# A minibinder against a Fis family transcriptional regulator

The target is a Fis family transcriptional regulator from Caballeronia humi, or possibly one domain of it. The site is a largely helical surface that mixes hydrophobic and charged side chains.

Target sequence: MKKVSHPLKVGMRGTAVVRLHDALQLCLDLGILLAESPRDRAQFALALAHDRARALYGDATATLVNRFQGEHRLLTNGEVDAAVADALNELMRGWDSVTLH

Starting binder, 93 residues: EEEEEEEEEDELGYSTKEGVIRRLERKIKRIERLMKRIRRQAARAARAAARASSRAARYEARREVARANADYNFALRFFENSMEQLMVLLEDQ

Modelled complex:
Amino acid sequence: MKKVSHPLKVGMRGTAVVRLHDALQLCLDLGILLAESPRDRAQFALALAHDRARALYGDATATLVNRFQGEHRLLTNGEVDAAVADALNELMRGWDSVTLH
Amino acid sequence: EEEEEEEEEDELGYSTKEGVIRRLERKIKRIERLMKRIRRQAARAARAAARASSRAARYEARREVARANADYNFALRFFENSMEQLMVLLEDQ
């Protein structure tokens, strides 16, 4: 998986945002982003896919970033800074290590 | 040109949902193959540990068993969460 860059926030578009979307989807797949139920995870996955199809940092993307920040005791503003990017990139490196074998 | 079918939220939402389902199905299939490979690696390492003739060889084989088990648990988590998501999406049809 390609690295997540920073800064990123609501309204941004492009390849850097799509990389963020893929990292957030991995969090959903691993059960890291708190969705209280499988239904909530599926609904977030759909909303995230909608943002991804538009390469857009939309409201769904901001909500998931905000939830990630809360889970990791980071500044909860729905925006990707260095701390958010570093945490996501570490997760992706761990997952790449498992899947490449 | 097929512009402005994008205006129809139902079709876009339908296409997005099918895309998510297909991605999940492909991911699940890949993870199943990965899990099988990891189990074979763990079995090989466990046999090496049982047959080891030195403390160093036994230690290395047991480390490999532990790594394979950790990798398997990681992959299993992905599999279980992906299966749950897929089941929910399919039930919403």

All structures and changes in binding here come from computation, not from experiment. Each variant is made from the incumbent, the best design so far, and its mutations are discarded unless it takes that place. Target residues are marked as such; all others are the binder's.

## Helix 3 and the surface around target Leu30

The starting design has no reliable pose, so its contacts are unknown. The first variant puts valine in place of Leu12, phenylalanine in place of Leu34, valine in place of Ala75 and tryptophan in place of Phe78, spanning all three helices. In this model, these mutations appear to leave the binder worse at binding. The pose remains undefined and offers no explanation.

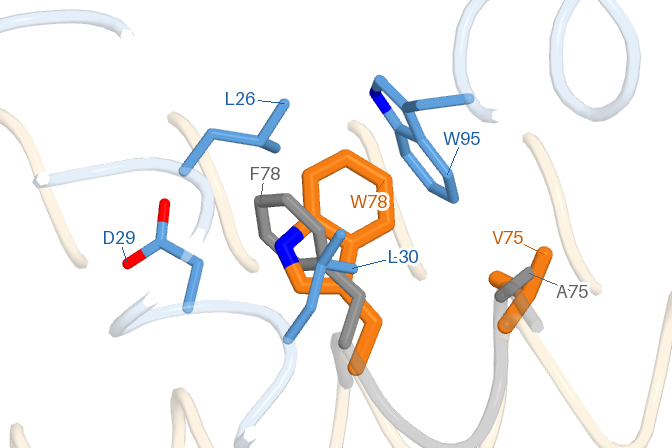
Tryptophan in place of Phe78 and valine in place of Ala75 near target Leu30 and Trp95, with old side chains gray, new ones orange and target residues blue. Only one of the repeated predictions is pictured each time, with dashes for its possible hydrogen bonds; the description keeps to bonds found in a majority of the models.

The next variant has alanine in place of Arg77, in helix 3. Taken alone, it is predicted to bind more tightly than the incumbent, and replaces it. A defined pose emerges, with Ala77 grazing target Asp29 and Leu30. The long arginine probably kept the helix from settling there.

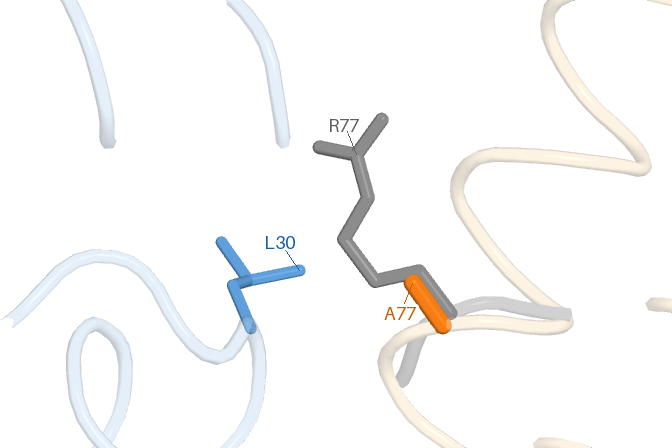
Alanine in place of Arg77, beside target Leu30.

In this pose, Phe78 rests against target Leu26, Asp29, Leu30 and Trp95, while Asn81 meets target Asp29 and hydrogen-bonds to target Arg41. Isoleucine in place of Phe78, with glutamate in place of Asn81, is expected to leave the binder far less able to bind. No reliable pose survives. Lost aromatic packing or repulsion from target Asp29 could be responsible.

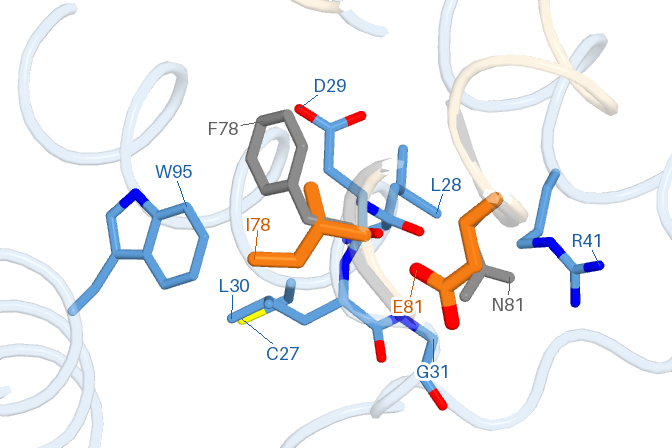
Isoleucine in place of Phe78 and glutamate in place of Asn81, overlaid on the earlier pose near target Asp29, Leu30, Arg41 and Trp95.

Another variant combines tryptophan in place of both Ser15 and Lys17, valine in place of Ala77 and histidine in place of Ser82. Ser15, in a loop, has no lasting contact; Lys17 brushes target Leu46, and the other two brush target Asp29. By prediction, the set renders the binder far less potent at binding. The pose becomes uncertain, perhaps because all four side chains grow.

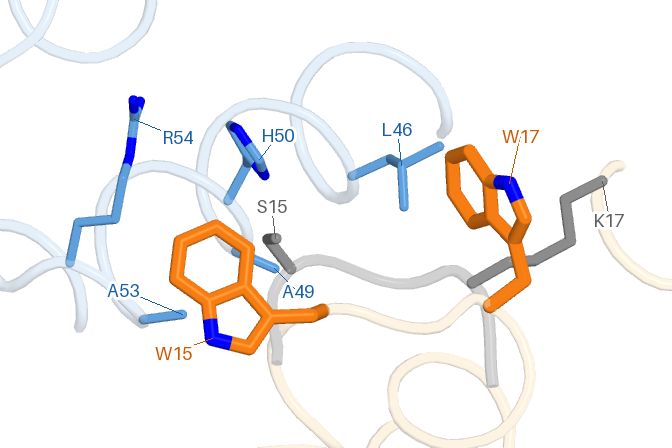
Tryptophan in place of Ser15 and Lys17, overlaid on the earlier pose near target Leu46, His50 and Ala53.

Methionine in place of Phe78 changes only the ring lying against target Leu26, Leu30 and Trp95. In the model, this variant performs far worse than the incumbent. It has no dependable pose, suggesting that hydrophobicity alone is insufficient here.

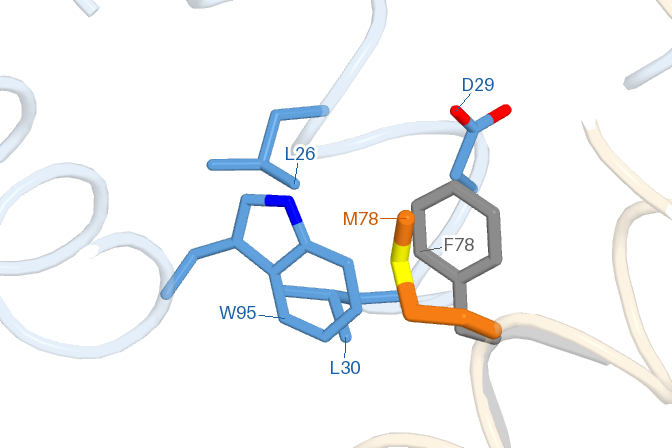
Methionine in place of Phe78, with target Leu26, Asp29, Leu30 and Trp95.

One helical turn away, Phe74 lies against target Leu30, Trp95 and Val98, whereas Glu4, in helix 1, has no steady partner. Methionine in place of Phe74, with alanine in place of Glu4, appears in this model to leave the binder far better at binding. Both are carried forward. Met74 touches the same residues, while distant Tyr14 gains packing against target Ala49 and Arg52 and a hydrogen bond to the latter. A flexible side chain may let the binder seat differently, though this pair does not isolate the cause.

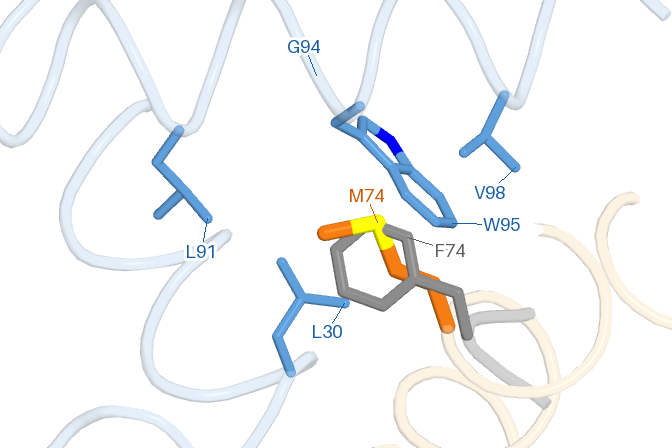
Methionine in place of Phe74, with target Leu30, Trp95 and Val98.

Four mutations in helix 3 follow: aspartate in place of both Met74 and Asn81, leucine in place of Ala75 and isoleucine in place of Leu89. Met74 and Ala75 border target Trp95, Asn81 meets target Asp29, and Leu89 covers target Ala42 and Leu46. The variant is predicted to bind far less tightly than the incumbent. Its pose is unresolved; placing carboxylates against a hydrophobic patch and beside an acid is a plausible cause.

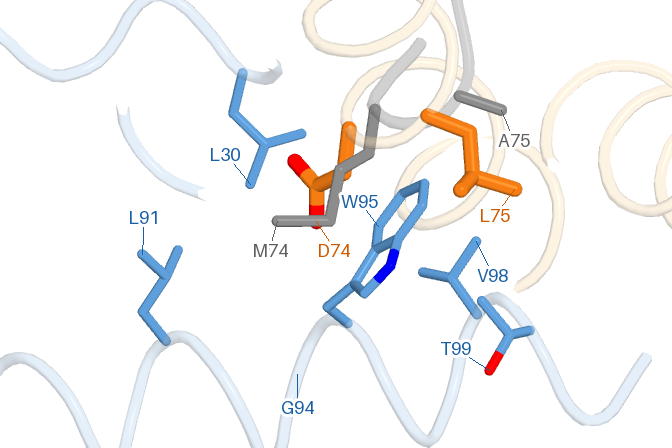
Aspartate in place of Met74 and leucine in place of Ala75, overlaid on the earlier pose near target Leu30, Trp95 and Val98.

## Around target Asp29

The next variant carries arginine in place of Gln41, glutamine in place of both Arg67 and Glu84, and threonine in place of Ser82. Gln41 hydrogen-bonds to target His101, Arg67 has no steady contact, Ser82 skims target Asp29, and Glu84 touches target Pro38 and forms a salt bridge with target Arg41. The combination is expected to leave the binder better able to bind, and becomes the incumbent.

Thr82 now packs against target Asp29, Gln84 keeps target Pro38 and hydrogen-bonds to target Arg41, and Asn81 reaches target Leu30 and Gly31. Positions 41 and 71 lose their hydrogen bonds to target His101. Closer packing along helix 3 may outweigh that loss, but no single mutation can be credited.

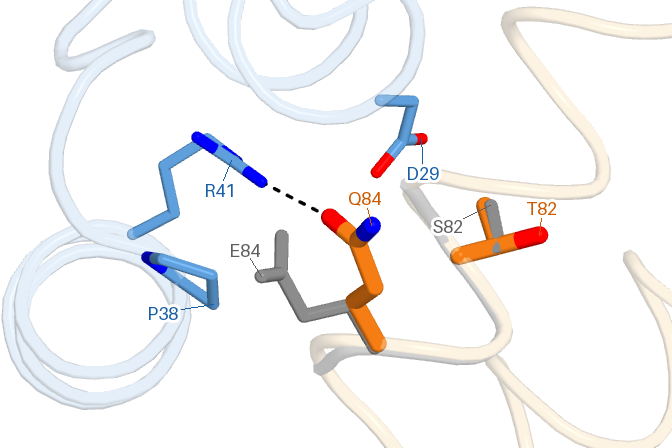
Glutamine in place of Glu84 and threonine in place of Ser82, with target Asp29, Pro38 and Arg41.

Methionine in place of Phe78 recurs on this background, where the ring has the same partners. It is predicted to render the binder far less potent at binding. A pose persists, but Met78 misses target Leu26, Ile31 leaves target Trp95, and Tyr14 loses its packing. The ring apparently fills a space that methionine cannot.

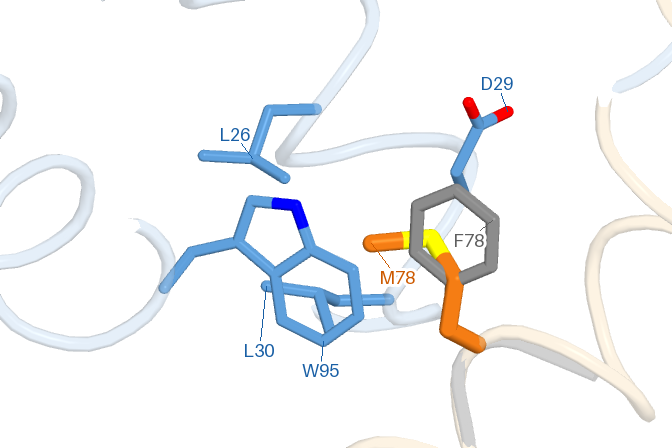
Methionine in place of Phe78, near target Leu26, Asp29, Leu30 and Trp95.

## The flank from target Leu46 to Ala53

Lys17, in helix 2, leans on target Leu46. With leucine in place of Lys17, the modelled variant performs about on par with the incumbent, which stays. Leu17 only grazes target Leu46 and Tyr14 loses its packing, while Thr16 gains target His50. These shifts may offset one another.

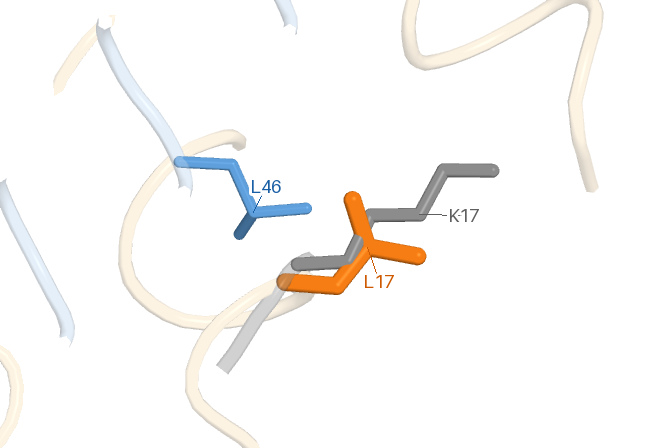
Leucine in place of Lys17, beside target Leu46.

Alanine in place of Tyr14 removes the helix 1 ring lying on target Ala49 and Arg52. In this model, it appears to leave the binder worse at binding. Alanine just reaches target Ala49, and Asn81 and Gln85 also shed some packing. The ring probably contributes, although the preceding variant loses its contacts at no evident cost.

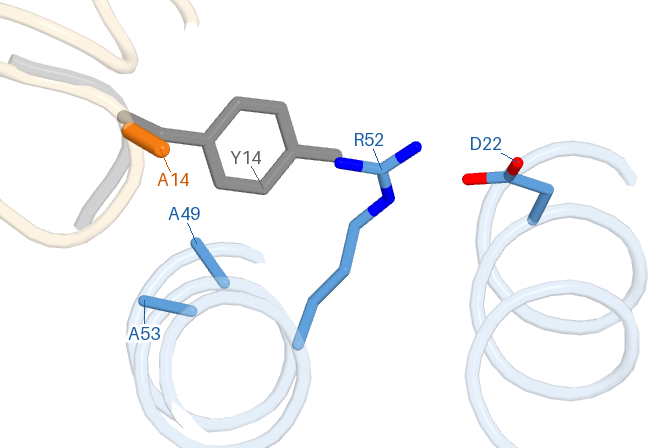
Alanine in place of Tyr14, with target Ala49, Arg52 and Ala53.

## The middle of helix 3

Asn81 now sits against target Asp29, Leu30 and Gly31 and hydrogen-bonds to target Arg41; Glu7 has no steady contact. A variant with tyrosine in place of Asn81 and aspartate in place of Glu7 is expected to bind far less tightly than the incumbent. No reliable pose is found, plausibly because tyrosine is too large for this niche.

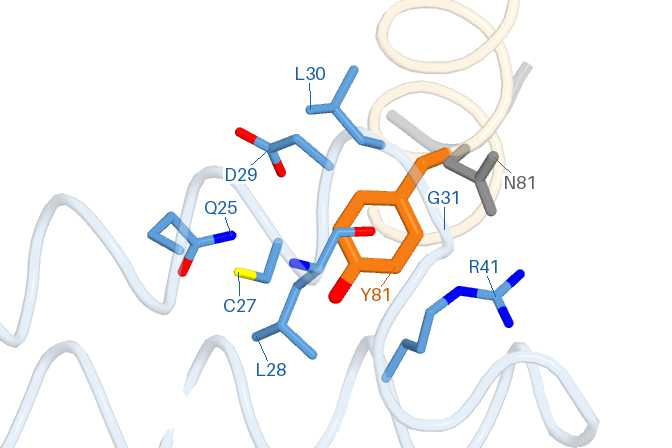
Tyrosine in place of Asn81, overlaid on the earlier pose near target Asp29, Gly31 and Arg41.

Aspartate in place of Ser15, which now touches target His50, accompanies methionine in place of Phe78 on the hydrophobic patch. The pair is predicted to leave the binder far less able to bind. Asp15 shifts to target Ala53, and Met78 again misses target Leu26. Given its effect alone, methionine could account for the result.

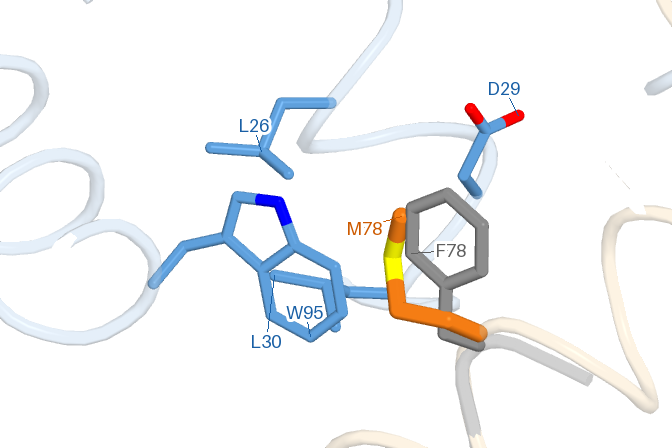
Methionine in place of Phe78, against target Leu26, Asp29, Leu30 and Trp95.

Phenylalanine in place of Met74 restores the original residue against target Leu30, Trp95 and Val98. By prediction, it renders the binder far less potent at binding. Local partners are unchanged, but Tyr14 loses its packing and Thr82 loses target Asp29. This reversal isolates position 74 and supports the idea that methionine helps the rest of the binder seat.

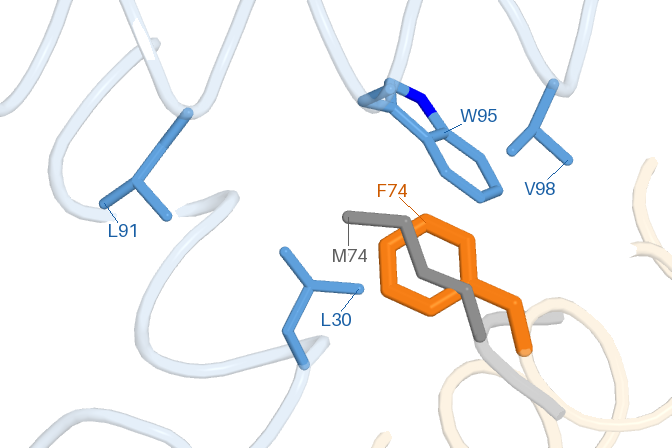
Phenylalanine in place of Met74, with target Leu30, Trp95 and Val98.

Another variant has leucine in place of Ala77, valine in place of Leu89 and aspartate in place of both Glu7 and Glu91. Ala77 skims target Asp29 and Leu30, Leu89 covers target Ala42 and Leu46, and neither glutamate has a steady partner. In the model, it performs far worse than the incumbent. Leu77 adds no contacts, Val89 and Lys17 fall away from target Leu46, and Gln85 loses a hydrogen bond to target Gln25. Valine may be too short, or leucine too bulky.

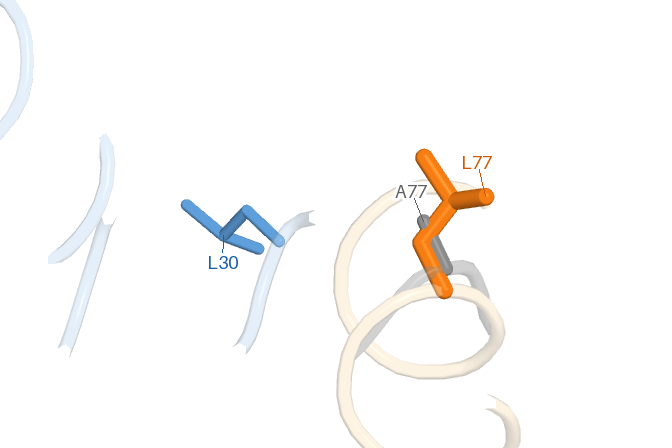
Leucine in place of Ala77, beside target Leu30.

Leucine in place of Ser15 and arginine in place of Phe78 alter the contacts with target His50 and the hydrophobic patch, respectively. In this model, they appear to leave the binder far worse at binding. The pose is no longer defined, possibly because burying arginine's charge is costly.

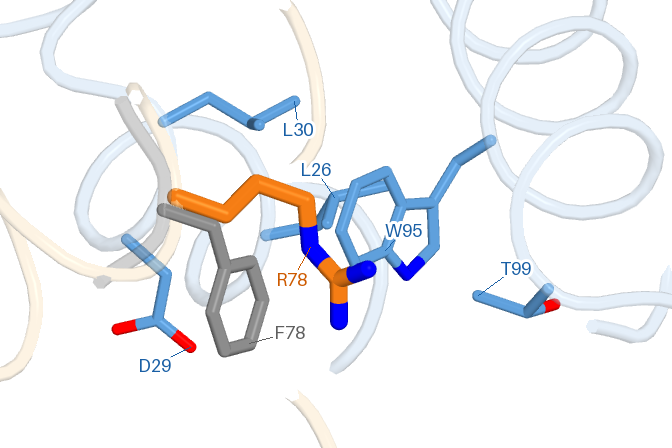
Arginine in place of Phe78, overlaid on the earlier pose near target Leu26, Leu30 and Trp95.

Valine in place of Phe78 offers that patch a small, branched side chain. Taken alone, the variant is predicted to bind far less tightly than the incumbent. Like methionine, valine keeps target Asp29, Leu30 and Trp95 but misses target Leu26, again suggesting that the ring's shape matters.

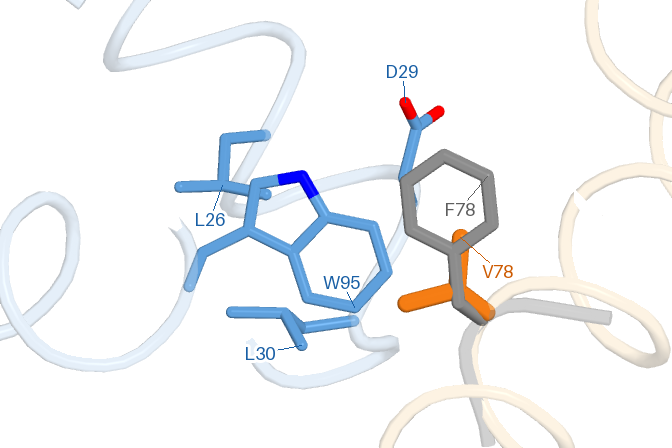
Valine in place of Phe78, with target Leu26, Asp29, Leu30 and Trp95.

## The helix 1 edge

Glu11 rests on target Ala53. Glutamine in place of Glu11 is expected to leave the binder less able to bind. Gln11 holds no steady contact, and Tyr14 slips from target Ala49 and Arg52. The negative charge may help position this edge, but no salt bridge is seen to explain it.

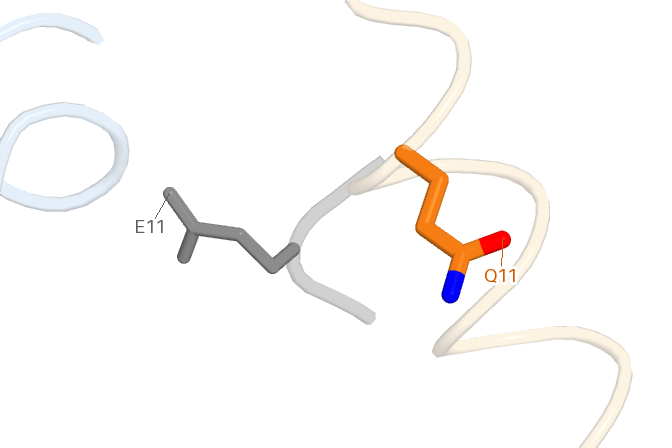
Glutamine in place of Glu11, with the old binder overlaid on the new pose and no target residue near enough to draw.

## The whole interface

The best design has Ala4, Arg41, Gln67, Met74, Ala77, Thr82 and Gln84 as its changes. It has a confidently modelled interface and is predicted to bind far better than the starting design.

Final sequence: EEEAEEEEEDELGYSTKEGVIRRLERKIKRIERLMKRIRRRAARAARAAARASSRAARYEARREVAQANADYNMALAFFENTMQQLMVLLEDQ

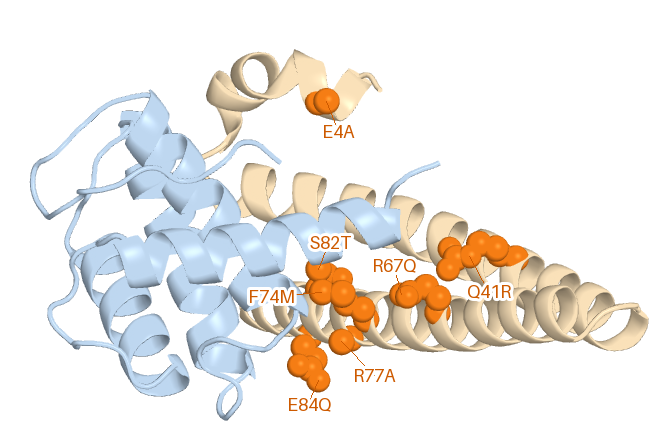
The final complex, with the target pale blue, the binder pale orange and side chains that differ from the start as orange spheres.

The predictions favor a helix laid across the hydrophobic patch of target Leu26, Leu30, Trp95 and Val98, with phenylalanine at position 78, flexible methionine at 74 and small alanine at 77. Single mutations support each of these choices, as well as Tyr14 and Glu11 on the flank, where position 17 accepts lysine or leucine. Less directly, the predictions favor compact, neutral polar residues at 81 and 82 beside target Asp29, glutamines at 84 and 85 for hydrogen bonds, and leucine's reach at 89.

They disfavor methionine or valine at 78, phenylalanine at 74 and arginine at 77. On the evidence of combined mutations only, they also argue against charges on the hydrophobic patch, acidic or bulky residues at 81, and a shorter side chain at 89.